# Designing a minibinder against a Streptococcus thioesterase domain-containing protein

Target sequence: MSDNHLHEIRVFENFDMVSFEKGHVIVTTEVVDKSLNYYGFAHGGYIFTLCDQISGLVSISTGFDAVTLQSSINYLKSGKLGDTLLIDGRCVHDGRTTKVVDVTVTNQLKQEVAKATFTMFVTGKRKDD

Starting binder sequence: MTELQYKARREANRQILDIILKTGKKLAGDGDMDGLKVTKMDPDYKEDPDDPDKITVDLTVEVTVNGKSQTVTRTITVN

Modelled complex:
Amino acid sequence: MSDNHLHEIRVFENFDMVSFEKGHVIVTTEVVDKSLNYYGFAHGGYIFTLCDQISGLVSISTGFDAVTLQSSINYLKSGKLGDTLLIDGRCVHDGRTTKVVDVTVTNQLKQEVAKATFTMFVTGKRKDD
Amino acid sequence: MTELQYKARREANRQILDIILKTGKKLAGDGDMDGLKVTKMDPDYKEDPDDPDKITVDLTVEVTVNGKSQTVTRTITVN
């Protein structure tokens, strides 16, 4: 990310929180024209940013601030204008120094659009920072 | 989606998270927030055709920690 594109990516404004519990956060987003790449499909960076944000929320749900240390994402199916994407983030390793979050993105037909894994580095307790 | 609609979503998301964390702490008291769960979350975005520069969001959030629950409501005005 940076100012390299001279315009804002709309991520926080473009999702609804569906579920929030310790170690498990689910949101939805609708693919709109501001979310598209030049080919008319949901931009890979848009999907990745949602996954990264959800990984941060999953870390917060366990009581800790964390930053992304490493991530891997596979794009399995194109998102299309008007699709509703469900982003499901689950903590699969809840360590003191690192947390590992698996993220699955599915469309309204329950087809997998993307899968990601995030390793989060713990920077402190929510209240101690 | 309009700029105002995006702004309302962002503010609603911010306030939902604030409600979850503050209510969770209150319910946990001196204990851990193990078992923190949102059991109801219901943002209601209201546009007024007579005032297109304003969106009102009614939030209803029910937070549960270790079998104790509290429902918090808020109304947000976004201009």

All structures and effects described here are computed predictions for the interface, not measurements.

## The binder's helix and the strand beside it

What happens with M1N, Y6R, R9N and V38W together? Binder Met1 grazes target Asn14, Tyr6 rests against target Arg10 and Glu13, and Arg9 touches target Glu13 and pairs with Asp16. Binder Val38 meets target Phe20 through both side chain and backbone.

Result: This mutant is predicted to weaken binding, so the starting design remains the incumbent, the best so far. Trp38 spreads across target Met17 to Phe20, but the salt bridges to target Asp16 and Arg10 disappear, and Arg6 sits near the similarly charged target Lys34. Poorer electrostatics may outweigh the added surface.

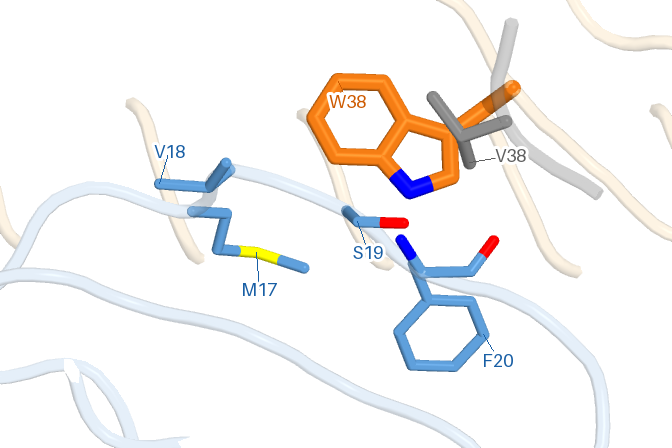
V38W beside target Met17 to Phe20, with the old side chain gray, the new one orange and target residues blue. The close-ups each come from a single predicted structure, whose polar contacts are dashed; the text goes by what most predictions agree on, which may be fewer bonds.

How do N13Q and M41A fare? Binder Asn13 touches target Phe15 and hydrogen-bonds to the backbone of Phe12 and Phe15, while binder Met41 lies across target Met17, Val18 and Ser19.

Result: Predicted binding weakens greatly, and no reliable placement emerges. Glutamine may be too long for those hydrogen bonds, or alanine too small to cover the target strand.

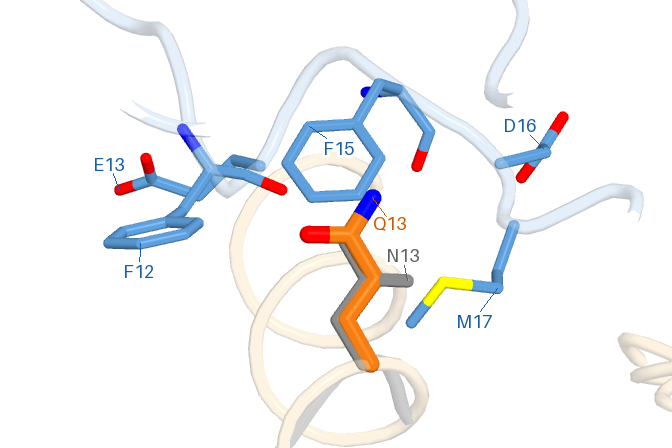
N13Q near target Phe12 and Phe15, with the mutant laid onto the incumbent's pose.

What about R10L with M41I? Binder Arg10 forms a salt bridge with target Glu13, and Met41 covers target Met17 to Ser19.

Result: The pair is predicted to strengthen binding and becomes the incumbent. Leu10 leans on target Phe12 and Glu13, while Ile41 and binder Leu17 both touch target Met17. Better hydrophobic packing may compensate for the lost salt bridge, though neither mutation can be credited alone.

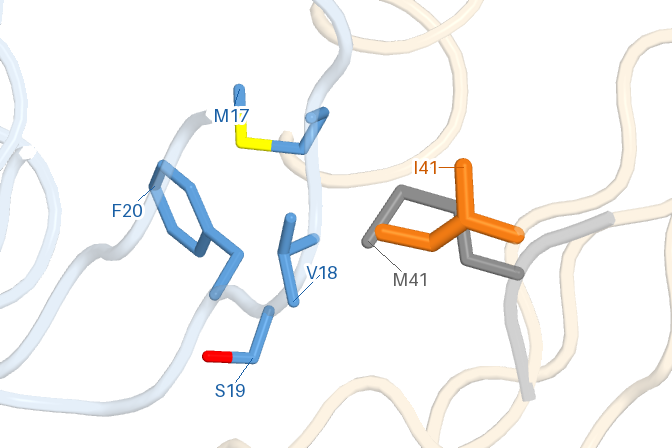
M41I beside target Met17 to Phe20.

## The binder's loop and the start of its helix

What does L36R do alone? Binder Leu36 sits against target Phe20 and shares a backbone hydrogen bond with target Lys22.

Result: Binding is predicted to weaken. Arg36 still touches Phe20 and reaches the backbone of target Ser61, but the bond to Lys22 is gone. In this loop, the new hydrogen bond seems a poor trade for the old.

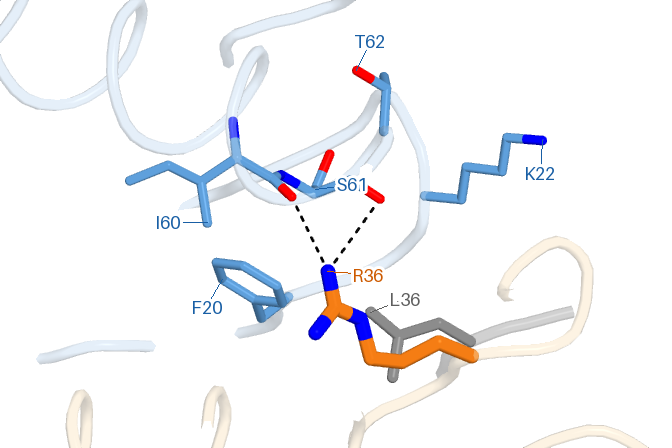
L36R among target Phe20, Lys22 and Ser61.

How does Y6K compare with the incumbent? The ring of binder Tyr6 lies against target Arg10 and Glu13.

Result: Lysine is predicted to weaken binding. It keeps contact with Glu13 but brings a positive charge near target Lys34, and binder Glu3 loses its salt bridge to target Arg10. As with Arg6 earlier, a cation probably suits this spot less than a neutral ring.

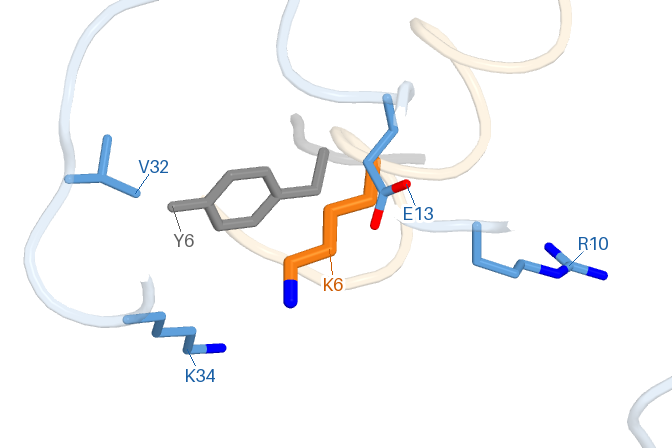
Y6K near target Arg10, Glu13 and Lys34.

What follows from V38A? Binder Val38 touches target Phe20, and their backbones are hydrogen-bonded.

Result: The mutation is predicted to strengthen binding and is carried forward. Ala38 gives up the side-chain contact but keeps the hydrogen bond, and binder Thr39 now meets target Ser19. A smaller side chain may let the loop settle better along the target strand.

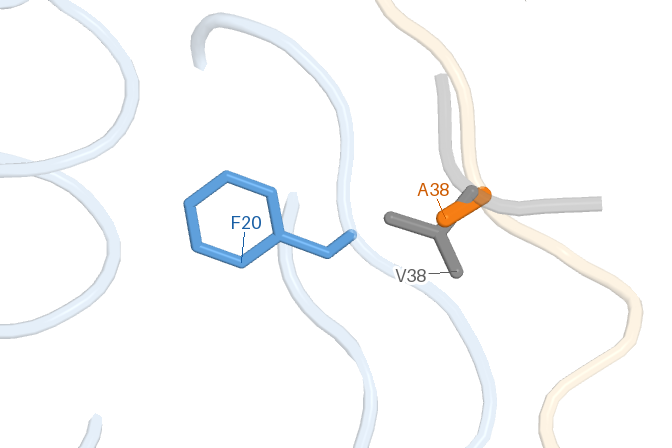
V38A beside target Phe20.

What if L10R, M33P, D34N and L36R come together? Binder Leu10 touches target Glu13, Met33 brushes target Lys22, Asp34 forms a salt bridge with that lysine, and Leu36 contacts target Phe20.

Result: Predicted binding strengthens, and all four mutations enter the incumbent. Binder Arg10 regains its salt bridge with Glu13, and Pro33 skims target Asp128. Asn34 hydrogen-bonds to the backbone of target Thr62 and Gly63, while Arg36 pairs with Asp128, replacing binder Lys25 in that role. Since L36R alone was unfavorable, its value probably depends on the surrounding loop.

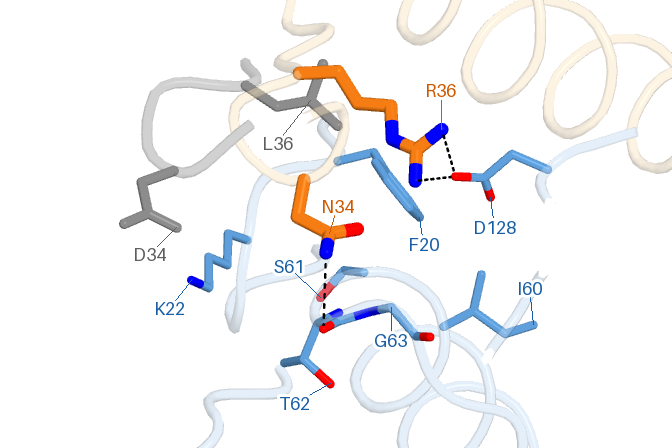
L36R and D34N near target Thr62, Gly63 and Asp128.

## The hydrophobic patch and its rim

How does the binder respond to E3K, L17A, L21M and I41A? Its Glu3 pairs with target Arg10, close to target Glu8. Its Leu17 and Leu21 flank target Phe20, touching Leu57 and Ile60 respectively, and its Ile41 contacts target Met17 and Ser19.

Result: The mutant is predicted to weaken binding sharply, and its position on the target is uncertain. The alanines remove hydrophobic bulk and Lys3 reverses a charge; either could contribute.

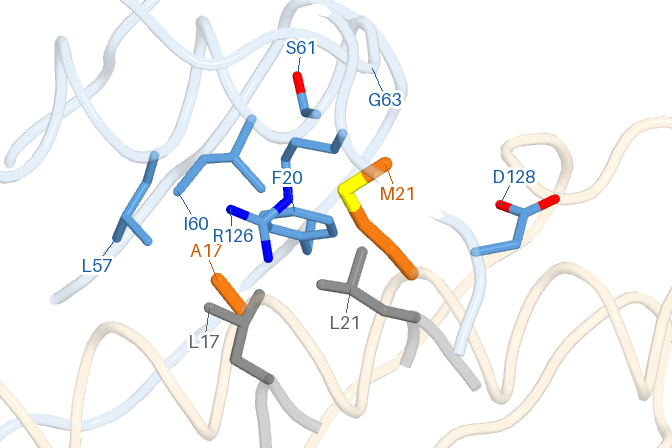
L21M and L17A near target Phe20, Leu57 and Ile60.

What about E3A, I16M, L17Y and I41V? Binder Glu3 pairs with target Arg10, Ile16 grazes target Met17, Leu17 sits against target Phe20 and Leu57, and Ile41 meets target Met17 and Ser19.

Result: A large loss of binding is predicted, with no dependable docking arrangement. Tyrosine may crowd the space that leucine fills, but that is only one possible cause.

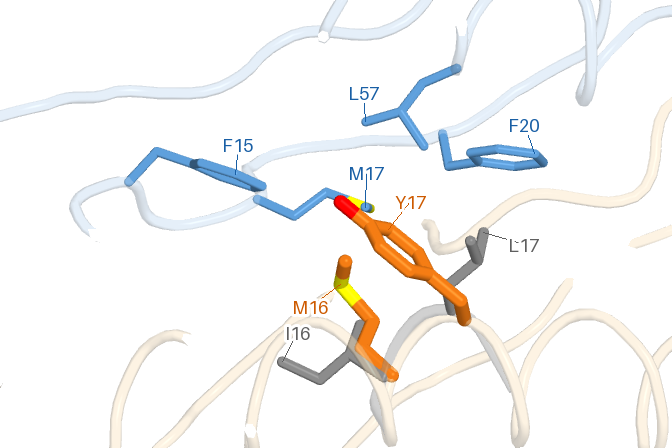
L17Y and I16M near target Met17, Phe20 and Leu57, with the mutant overlaid on the incumbent's pose.

Where do N13Q, N34D, K37R and I41R lead? Binder Asn13 hydrogen-bonds to the backbone of target Phe15, and Asn34 to that of target Thr62 and Gly63. Binder Lys37 touches target Glu21, and Ile41 touches target Met17 and Ser19.

Result: These are predicted to weaken binding severely, leaving the complex poorly defined. Altering both asparagines may disrupt their backbone anchors; aspartate, for example, lacks the amide that can donate a hydrogen bond.

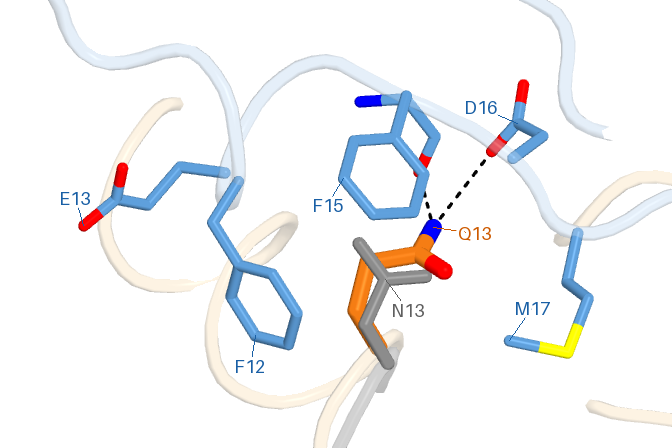
N13Q beside target Phe12, Glu13 and Phe15.

What comes of P33E, R36P, I41R and P43A? Binder Pro33 skims target Asp128, Arg36 forms a salt bridge with it, Ile41 contacts target Met17 and Ser19, and Pro43 brushes target Asp16.

Result: The prediction is much weaker binding. Glu33 and Ala43 find no lasting partner, Pro36 only grazes target Phe20 to Lys22, and binder Asn34 loses its hydrogen bonds. Arg41 touches Met17 and bonds to its backbone, which apparently cannot offset the loosened loop.

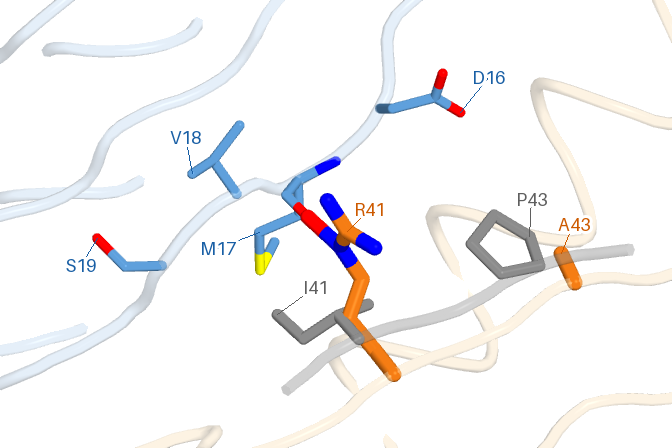
I41R and P43A along target Asp16 to Ser19.

How do I20V and K37Y fare? Binder Ile20 rests on target Phe20, and Lys37 on target Glu21.

Result: Together they are predicted to weaken binding substantially. Val20 still touches Phe20, and Tyr37 extends over target Phe20 to Lys22. However, binder Asn34 loses its hydrogen bonds and Leu17 leaves target Leu57, suggesting that the new contacts come with a shifted fit.

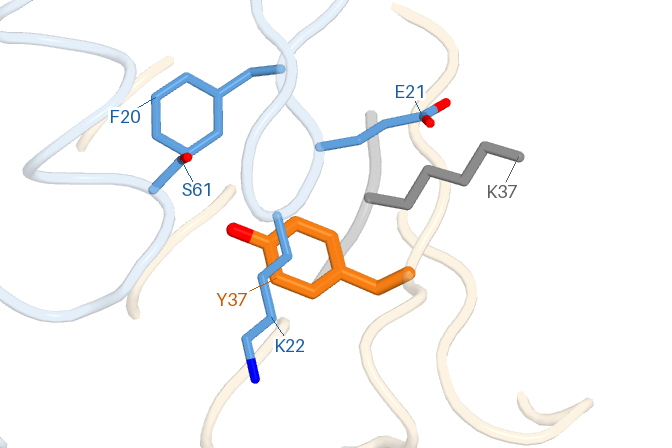
K37Y beside target Phe20, Glu21 and Lys22.

What is the effect of I20E, L21Q, T39F and I41L? Binder Ile20 and Leu21 meet target Phe20, with Leu21 also reaching Ile60. Binder Thr39 and Ile41 touch target Ser19, and Ile41 also meets Met17.

Result: Predicted binding weakens markedly, and no convincing complex forms in the model. Placing a charge and an amide against a hydrophobic patch is a likely contributor, since burying polar groups without partners is costly.

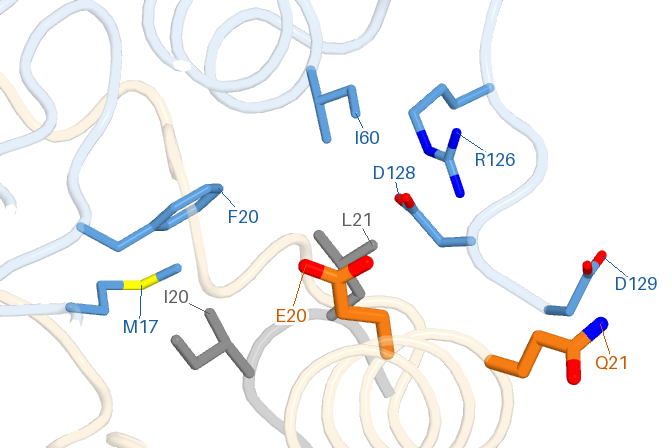
L21Q and I20E near target Phe20 and Ile60, with the mutant superimposed on the incumbent's pose.

What happens at the periphery with E3L, R9Q, K22L and Y45S? Binder Glu3 pairs with target Arg10, Arg9 touches target Glu13, Lys22 touches target Asp129, and Tyr45 grazes target Asp16.

Result: This set is predicted to weaken binding greatly, and the binder cannot be placed with confidence. Removing charges that complement the target may matter, but there are no contacts to confirm it.

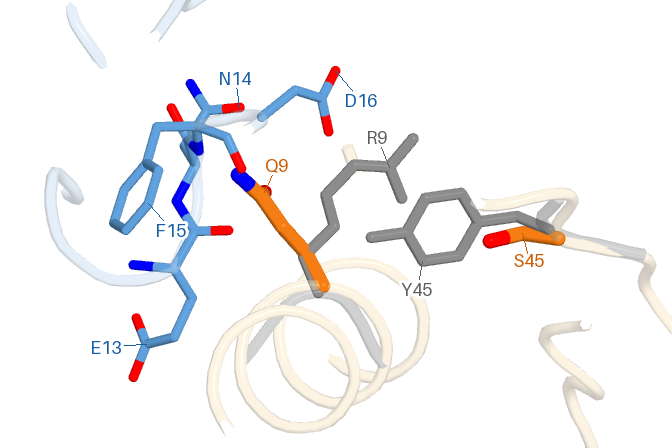
R9Q and Y45S near target Glu13 to Asp16, with the mutant laid onto the incumbent's pose.

## Around the target's Phe20

What do R36W, A38V, I41V and T64S do? Binder Arg36 pairs with target Asp128, Ala38 bonds to the backbone of target Phe20, and Ile41 touches target Met17 and Ser19. Binder Thr64 has no persistent target contact.

Result: Binding is predicted to weaken considerably. Trp36 lies against target Phe20 and Ser61, Val38 adds contact with Phe20, Val41 keeps only Met17, and Ser64 stays clear. The Asp128 salt bridge, Asn34's hydrogen bonds and Thr39's contact with Ser19 all vanish, so extra bulk may be displacing the binder's loop.

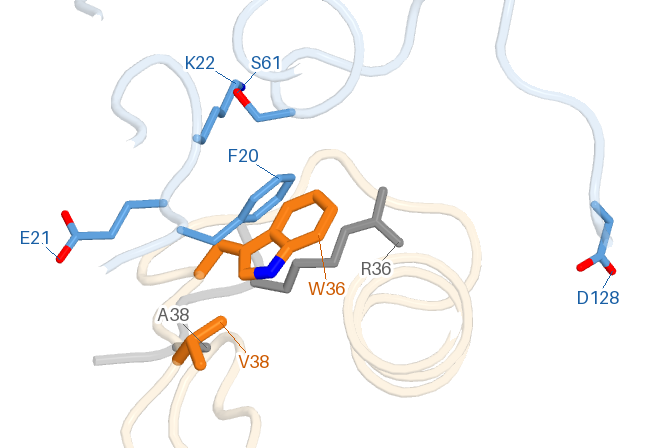
R36W and A38V near target Phe20, Ser61 and Asp128.

What does L21A do by itself? Binder Leu21 spans target Phe20 and Ile60.

Result: The mutation is predicted to weaken binding. Ala21 touches target Asp128 instead, and binder Asn34 loses its bond to target Gly63. Alanine is probably too short to cover the hydrophobic pair.

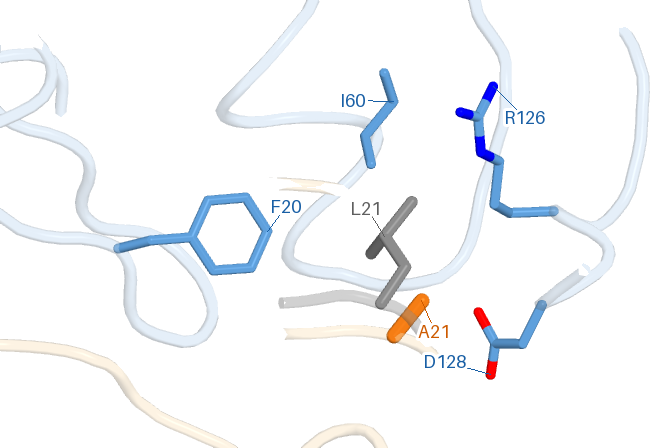
L21A near target Phe20, Ile60 and Asp128.

And I20V with A38L? Binder Ile20 touches target Phe20, and Ala38 hydrogen-bonds to that residue's backbone.

Result: A steep drop in binding is predicted. Val20 keeps its contact, but Leu38 loses the hydrogen bond and merely brushes target Glu21, while binder Thr39 leaves target Ser19. Leucine may push the loop off the strand, though I20V could share the responsibility.

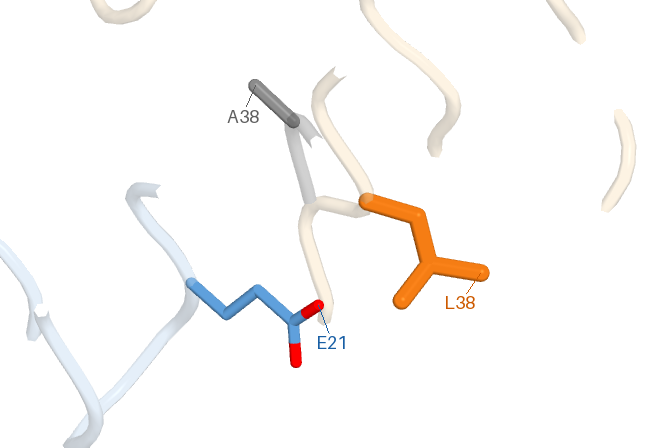
A38L near target Glu21, with the incumbent laid onto the mutant's pose.

How does L21N compare? It puts an amide where binder Leu21 contacts target Phe20 and Ile60.

Result: Asparagine is predicted to weaken binding. It makes only glancing contact with target Asp129, while binder Arg36 loses its salt bridge and Asn34 its bond to target Gly63. Together with L21A, this suggests that position 21 needs both size and hydrophobicity.

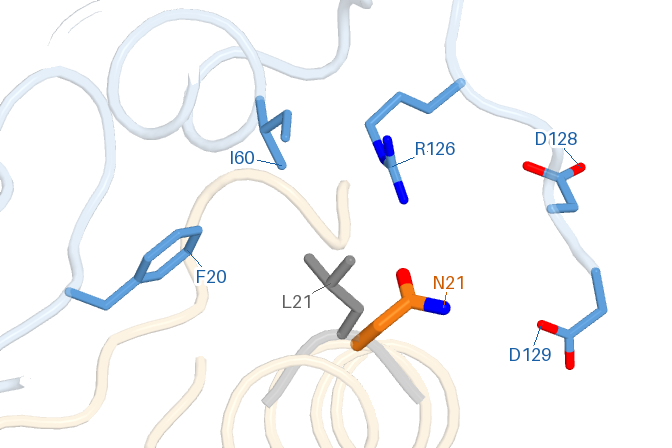
L21N near target Phe20, Ile60 and Asp129.

## What the target wants

The best design carries M33P, D34N, L36R, V38A and M41I, with binder position 10 restored to arginine. It is predicted to bind far more strongly than the start, through a confidently modelled interface.

Final binder sequence: MTELQYKARREANRQILDIILKTGKKLAGDGDPNGRKATKIDPDYKEDPDDPDKITVDLTVEVTVNGKSQTVTRTITVN

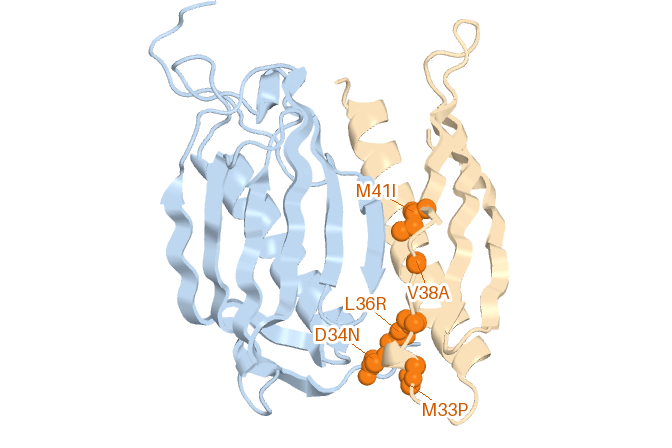
The final complex, with the target pale blue, the binder pale orange and side chains that differ from the start as orange spheres.

The predictions favor aliphatic side chains at binder positions 17, 20 and 21 over the target patch of Phe20, Leu57 and Ile60, with the clearest evidence for Leu21. Along the target strand, they favor a small residue at 38, whose backbone bonds to Phe20. Binder Thr39 and Ile41 continue that contact over target Ser19 and Met17.

Polar contacts surround this core. The favored loop combines Asn34, bonded to the backbone of target Thr62 and Gly63, with Arg36 paired to target Asp128. The binder's helix keeps Asn13 at the backbone of target Phe15, Arg10 opposite target Glu13, and Glu3 and Tyr6 at target Arg10.

The predictions argue against a positive charge at binder position 6, a small or polar residue at 21, and Arg36 introduced on its own. Bulky residues at 36 to 38 also look unfavorable, though they appear only in combination with other mutations.